# Nanobody variants against a Planctomycetota anti-sigma factor antagonist

Target, an anti-sigma factor antagonist from Planctomycetota: MGPGASTALVEAVGDIDMQRSADFQRGLMEVLDRRPRQIVVDLSGVAYMDSSGVASLVKLLARVRREKIGLRLAGLTSRVRSVFEITRLDSVFDIFGSAQEALQP

Starting nanobody (residues numbered sequentially, not by an antibody scheme): QVQLQESGGGLVQAGGSLRLSCAVSGIIFSDAIMYWYRQAPGKQRELVAIIINDILKIYADSAKGRFTISRDNTKNTVYLQMDNLKPEDTAVYYCNAKDPRGSYWGQGTQVTVSS

Predicted complex (target, then binder):
């Protein structure tokens, strides 16, 4: 119930598609419920993401903006980055090359 | 009857490593979100890590870079690998499971890190 760590690191592994998007979204909401100051989502283990996974991240973005929580994405693989570029989401998110880079102040 | 049993705690020198285990019974393990918390003397319980299925691991600031949560679905067991331990990591570590019916706690395992 009280505040968790000031920065929460979320590591995702595997494809985020229709079958797994519910668990992905549930995890993102678990992080939000702990009211961190910043969230880093490490996507380096994610080779593929469809529209359901993207929608989960967009929902997260809306929530963090409203709640004034920092959000950084890291390690986008080439296929995932292409999805972000096609949808213009690469200009909307704060994206880093690696989780280690994104965890720096 | 849901049971969570932590093990693997003990006394370790600073810089050392420990692996905690939490064996779970009485729930459908794949449906549960698994958590590690810790509570140092005189302090509030704090989250350490969360694992959701095999695909999502979440770490609090105090744990990132040093601790790793994992699970073995064949043994219904969740683990916390703790590396580069520091005296401030001294605490009772608790396993917690949450499913649609509720939230369930283990009794805890003591970790003591000496300088």
């Amino acid at each position: 119930m009280g505040p968790g760590a000031s920065t929460a690191l979320v590591e995702a592994v595997g494809d985020i598609d229709m079958q797994r998007s519910a668990d992905f979204q549930r995890g993102l909401m678990e992080v939000l419920d702990r009211r961190p100051r910043q969230i880093v989502v490490d996507l380096s283990g994610v080779a593929y993401m469809d529209s359901s996974g993207v929608a989960s991240l967009v929902k997260l973005l809306a929530r963090v903006r409203r709640e004034k929580i920092g959000l950084r994405l890291a390690g986008l693989t080439s296929r995932v980055r292409s999805v972000f570029e096609i949808t213009r989401l690469d200009s909307v998110f704060d994206i880093f090359g690696s989780a280690q880079e994104a965890l720096q102040p | 009857q849901v049971q969570l049993q932590e093990s693997g705690g003990g006394l370790v020198q600073a810089g050392g490593s420990l692996r905690l285990s939490c064996a779970v019974s009485g729930i459908i393990f794949s449906d549960a979100i698994m958590y590690w918390y810790r509570q140092a003397p005189g302090k509030q319980r704090e989250l350490v890590a969360i694992i959701i299925n095999d695909i999502l691991k979440i770490y609090a600031d105090s744990a990132k870079g040093r601790f790793t949560i994992s699970r073995d679905n064949t043994k219904n067991t969740v683990y916390l690998q703790m590396d580069n331990l520091k005296p401030e990591d001294t605490a009772v570590y608790y396993c917690n499971a949450k499913d649609p019916r509720g939230s369930y706690w283990g009794q805890g395992t003591q970790v003591t890190v000496s300088s």

All structures and binding effects described here were computed from models of the interface, not measured.

## CDR2 along the target strand

Tyr59Ile was expected to reduce affinity sharply. In the parent, CDR2 residue Tyr59 made a backbone hydrogen bond to target Leu9 and lay against target Glu11. Isoleucine lost both and only grazed Leu9, perhaps because its branched side chain disturbed the pairing of the two backbones.

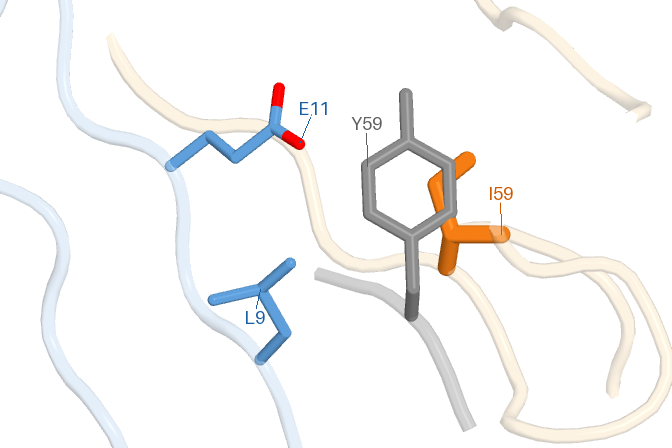
Tyr59Ile beside target Leu9 and Glu11, with the old side chain in gray, the new one in orange and target residues in blue. In every panel, a dashed line is a polar contact in that particular model; only those that persist from model to model count as bonds in the text.

With Tyr59Phe, the modelled interface was essentially unchanged. Phenylalanine kept the backbone bond to target Leu9 and the contact with Glu11, suggesting that the ring mattered and the hydroxyl was dispensable. The parent retained tyrosine.

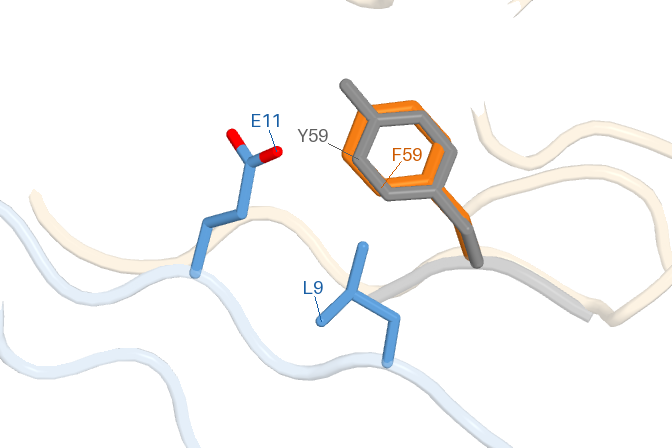
Tyr59Phe with target Leu9 and Glu11.

## The target helix and its border with the strand

Ile33Met/Asn53Gly was expected to help, and this mutant became the parent. In CDR1, Ile33 had touched target Arg26 and Glu30, whereas methionine touched only Arg26. Glycine gave up the hydrogen bond from Asn53 to target Asp23, but neighbouring binder Asp54 gained a salt bridge to target Arg20. A more flexible CDR2 turn may have allowed this pairing, although neither swap was tested alone.

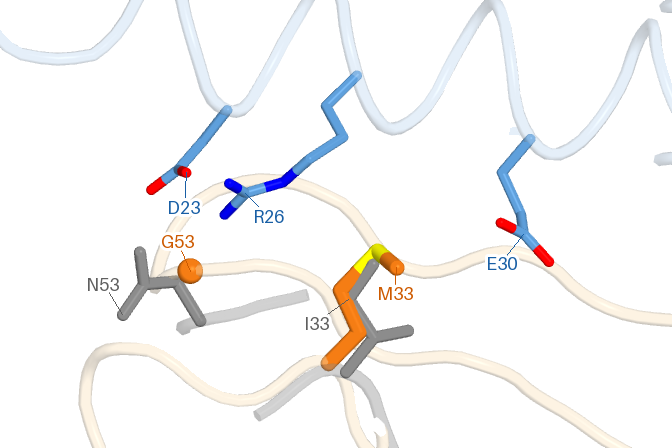
Ile33Met/Asn53Gly with target Asp23, Arg26 and Glu30.

The modelled interface deteriorated severely with Leu56Tyr. Leu56 had nestled among target Val10, Ala12, Phe24 and Gly27, a nonpolar site between strand and helix. The mutant could not be placed reliably, so its contacts were uncertain, but a long, polar-tipped ring was probably too much for this space.

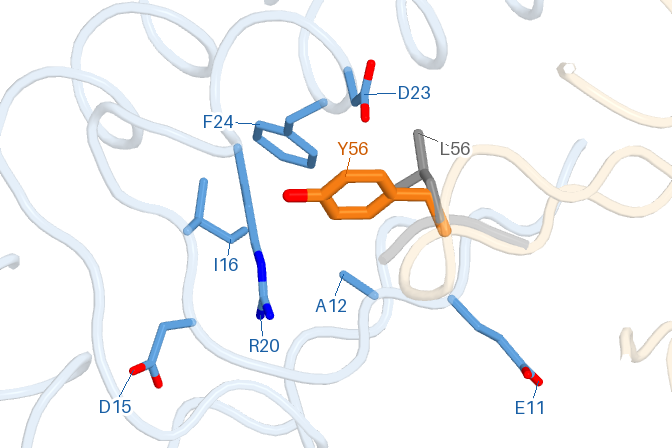
Leu56Tyr amid target residues including Ala12, Arg20, Asp23 and Phe24.

Met33Leu/Tyr59Ser was expected to hurt considerably. Leu33 kept the contact with target Arg26 and added Glu30. Ser59 preserved the backbone bond to target Leu9 but no longer covered Glu11, and binder framework residue Lys64 left Leu9. The missing ring was a plausible cause, though the two swaps were not separated.

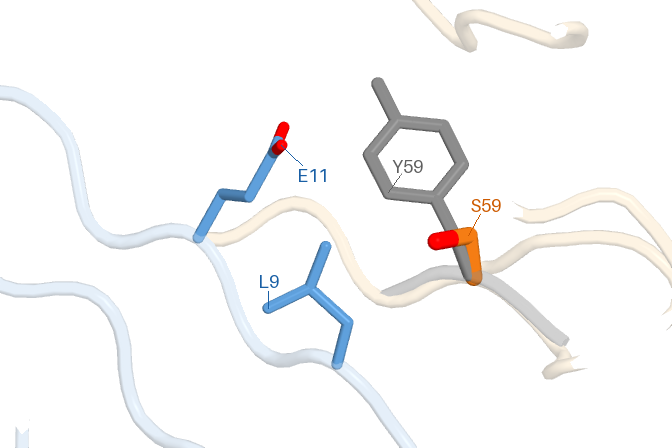
The Tyr59Ser swap with target Leu9 and Glu11.

Gly53Ser/Asp54Asn was expected to leave affinity about the same and was not kept. Serine rested against target Asp23, which glycine had hardly reached, while neutral Asn54 lost the salt bridge to target Arg20 and merely brushed Val13. Either the changes offset each other or the salt bridge contributed little.

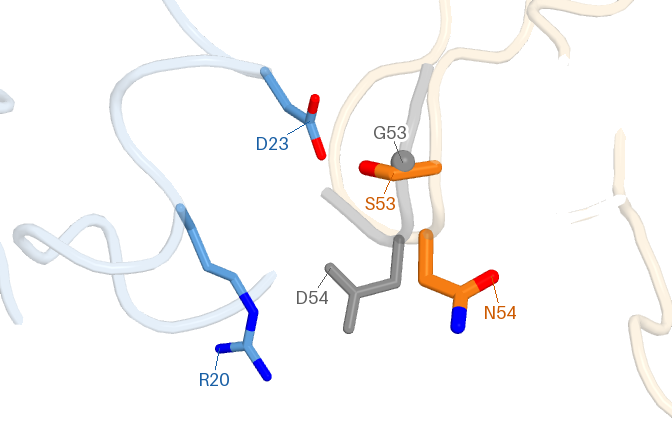
Gly53Ser/Asp54Asn with target Arg20 and Asp23.

A large loss of affinity was predicted for Ile52Asn/Lys57Leu. Ile52 had lain against target Asp23 and Gly27, and asparagine replaced these contacts with a hydrogen bond to the Asp23 backbone. Leu57 kept the backbone bond to target Glu11 but removed a positive charge near that acidic residue. Both changes could have been costly.

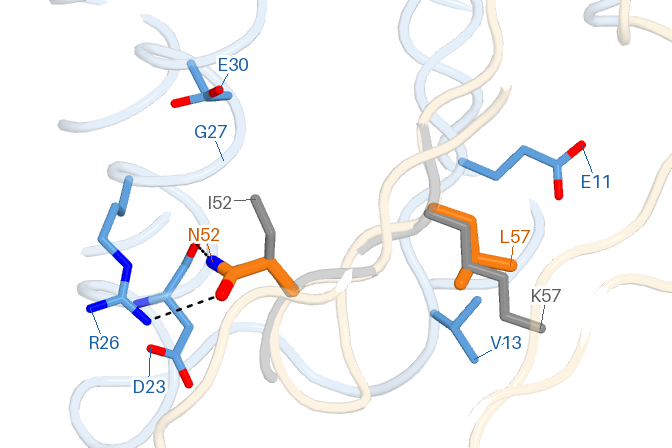
Ile52Asn/Lys57Leu with target residues including Glu11, Asp23 and Gly27.

For Gly53Tyr/Leu56Trp, the modelled interface was much poorer. Gly53 had scarcely met target Asp23, while Leu56 had filled the site beside Phe24, and no dependable binding geometry emerged with the two aromatics. The result echoed Leu56Tyr and was consistent with crowding at position 56, although Tyr53 may have contributed.

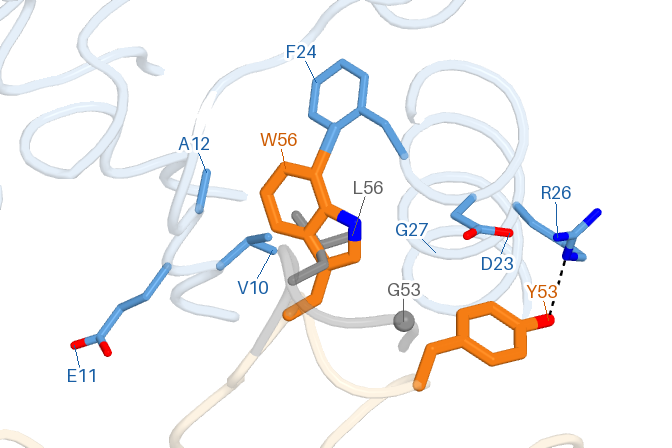
Gly53Tyr/Leu56Trp with target residues including Val10, Ala12, Asp23 and Phe24.

Ile52Asn/Gly53Tyr was expected to hurt. Asn52 again traded contacts with target Asp23 and Gly27 for a hydrogen bond to the Asp23 backbone, and Tyr53, despite its size, made little more contact than glycine. Binder Met33 also lost target Arg26, and binder Ile58 lost target Gly27, suggesting a looser fit along the helix.

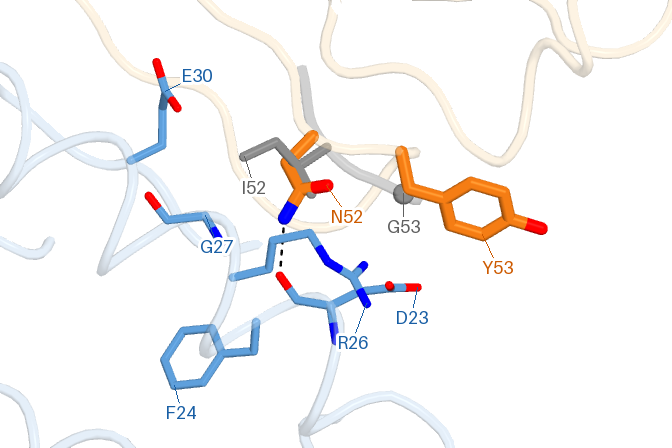
Ile52Asn/Gly53Tyr with target residues including Asp23, Arg26 and Gly27.

## The surfaces around target Glu11 and Glu30

Lys57Arg was expected to enhance affinity and was carried into the parent. Both residues made the same backbone hydrogen bond to target Glu11, so the contacts did not explain the gain. Arginine's broader charged group may have better suited its acidic neighbour.

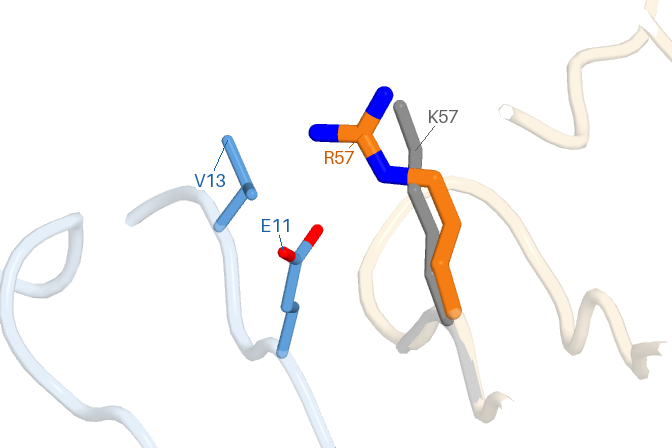
Lys57Arg with target Glu11 and Val13.

Met33Leu/Ile52Tyr caused a marked deterioration of the modelled interface. Leu33 lost the contact with target Arg26 and found no stable replacement. Tyr52 kept target Gly27 but exchanged Asp23 for Glu30, while binder Tyr35 stopped resting against Glu30. The larger ring may have displaced its neighbours, and a new backbone hydrogen bond between binder Asp54 and target Arg20 did not compensate.

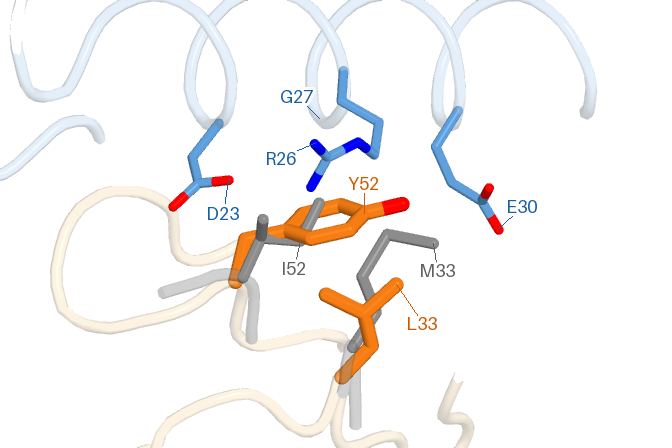
Met33Leu/Ile52Tyr with target Asp23, Arg26, Gly27 and Glu30.

Tyr35Trp/Tyr59Ser was expected to reduce affinity greatly. In CDR1, tryptophan touched target Glu30 and Arg34 but lacked the hydrogen bond that Tyr35 had made to Glu30. Ser59 again kept its backbone bond while losing target Glu11, and binder Lys64 parted from target Leu9 and Leu103. Two separate patches thus lost interactions, leaving the share of each swap unresolved.

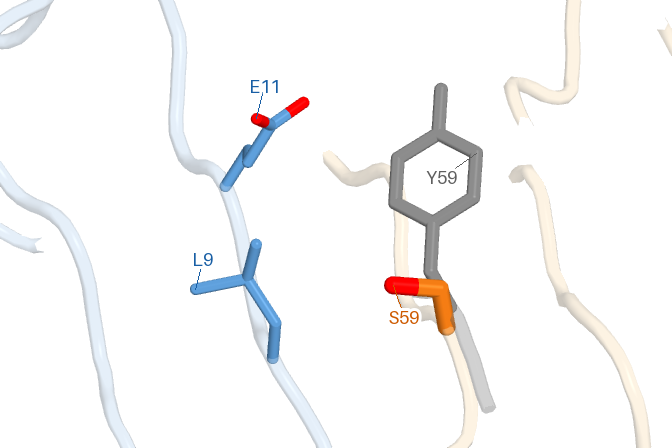
The Tyr59Ser swap of this mutant with target Leu9 and Glu11.

The modelled interface also suffered badly with Arg57Gln/Lys98Asn. Gln57 retained the backbone bond to target Glu11. CDR3 residue Lys98 had sat near the like-charged target Arg34, and asparagine removed that repulsion but made no lasting contact. The contacts offered no clear explanation, although losing two positive charges near target Glu11 and Glu30 may have mattered.

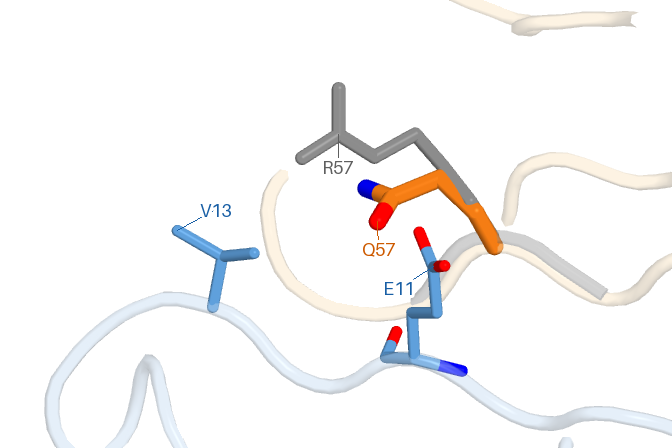
The Arg57Gln swap with target Glu11 and Val13.

Ile50Trp/Tyr59Ile was expected to hurt substantially. In CDR2, Ile50 had only skimmed target Glu30 and Arg34, whereas tryptophan pressed against Glu30 and Val31. Ile59 again lost the backbone bond to target Leu9 and the contact with Glu11, and binder Tyr35, Ile58 and Lys64 each lost contact with a target partner. Because Tyr59Ile had been very unfavourable alone, Trp50 could not be judged separately.

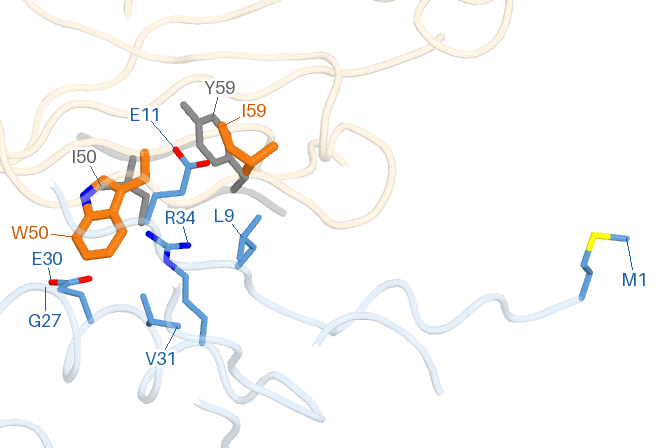
Ile50Trp/Tyr59Ile with target residues including Leu9, Glu11, Glu30 and Val31.

With Met33His/Ile52Leu, predicted affinity fell steeply. Histidine hardly reached target Arg26, against which methionine had lain, and Leu52 kept target Gly27 but lost Asp23. Both swaps thinned contact with the helix. Leucine matches isoleucine in size, so any cost at position 52 probably reflected shape.

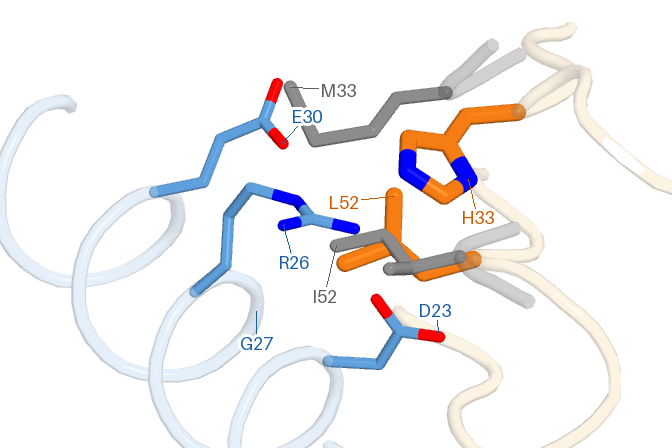
Met33His/Ile52Leu with target Asp23, Arg26, Gly27 and Glu30.

## The strand and helix contacts of CDR2

Tyr59Lys was expected to reduce affinity. Lysine kept the backbone bond to target Leu9, lay against Leu9 and Glu11, and added a salt bridge to Glu11. Binder Lys64, however, lost target Leu9 and Leu103. An exposed ion pair apparently could not replace the ring, which may also have helped position the nearby framework.

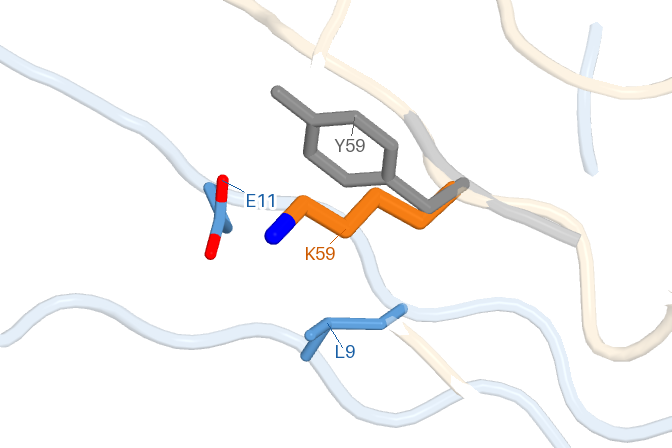
Tyr59Lys with target Leu9 and Glu11.

The modelled interface improved with Ile52Val, and this mutant became the parent. Valine, one carbon smaller but branched in the same place, kept the contacts with target Asp23 and Gly27. Binder Leu56 gained contact with target Val10, and binder Lys98 was no longer close to target Arg34. The smaller residue may have allowed a closer fit, though the Val10 contact had also appeared in several unfavourable mutants.

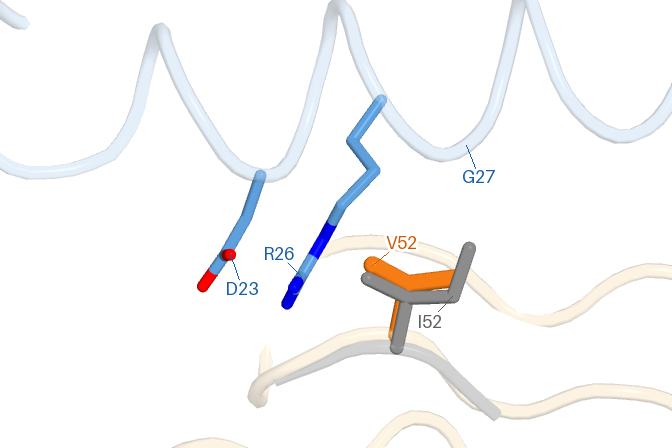
Ile52Val with target Asp23, Arg26 and Gly27.

Tyr59Asn was expected to hurt. Asparagine held the backbone bond to target Leu9 but gave up the ring's contacts with Leu9 and Glu11. Binder Asp61 lost its hydrogen bond to the target Thr7 backbone, and binder Lys64 again left target Leu9 and Leu103. A new salt bridge from binder Arg57 to target Glu11 did not make up the difference.

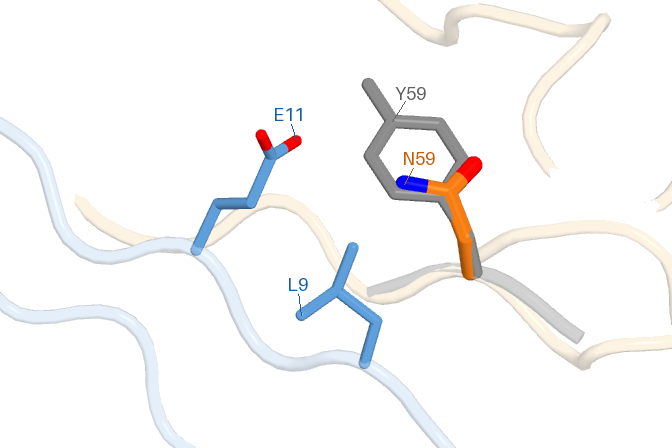
Tyr59Asn with target Leu9 and Glu11.

## The complete interface

The best design carried Ile33Met/Ile52Val/Asn53Gly/Lys57Arg. Its interface was modelled with confidence, and its affinity was predicted to be much higher than that of the starting nanobody.

Final sequence: QVQLQESGGGLVQAGGSLRLSCAVSGIIFSDAMMYWYRQAPGKQRELVAIIVGDILRIYADSAKGRFTISRDNTKNTVYLQMDNLKPEDTAVYYCNAKDPRGSYWGQGTQVTVSS

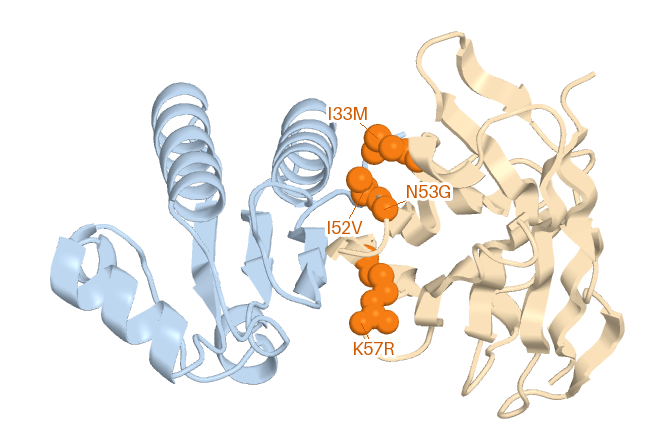
The final complex, with the target in pale blue, the binder in pale orange and the side chains that differ from the start as orange spheres.

The predictions favoured a binder whose CDR2 paired with the target strand, through backbone bonds from binder positions 55, 57 and 59 to target Val13, Glu11 and Leu9. Position 59 did best with an aromatic ring, tyrosine or phenylalanine, and position 57 with arginine. Between strand and helix, Leu56 suited the nonpolar site around target Phe24, alongside binder Ile58 against target Val10, Gly27 and Val31.

Along the helix, the models favoured a compact, branched valine at binder position 52, against target Asp23 and Gly27. Met33 and Gly53 were supported only as a pair. The best design also kept hydrogen bonds from binder Tyr35 to target Glu30 and from binder Tyr37 to target Arg34, with salt bridges from binder Asp54 to target Arg20 and from binder Lys98 to target Glu30, though none was tested in isolation.

The predictions argued most directly against large aromatics at position 56 and nonaromatic residues at 59, even one that added a salt bridge. On the weaker evidence of paired swaps, they also disfavoured polar, bulky or differently branched residues at 52 and the loss of positive charge at 57 and 98.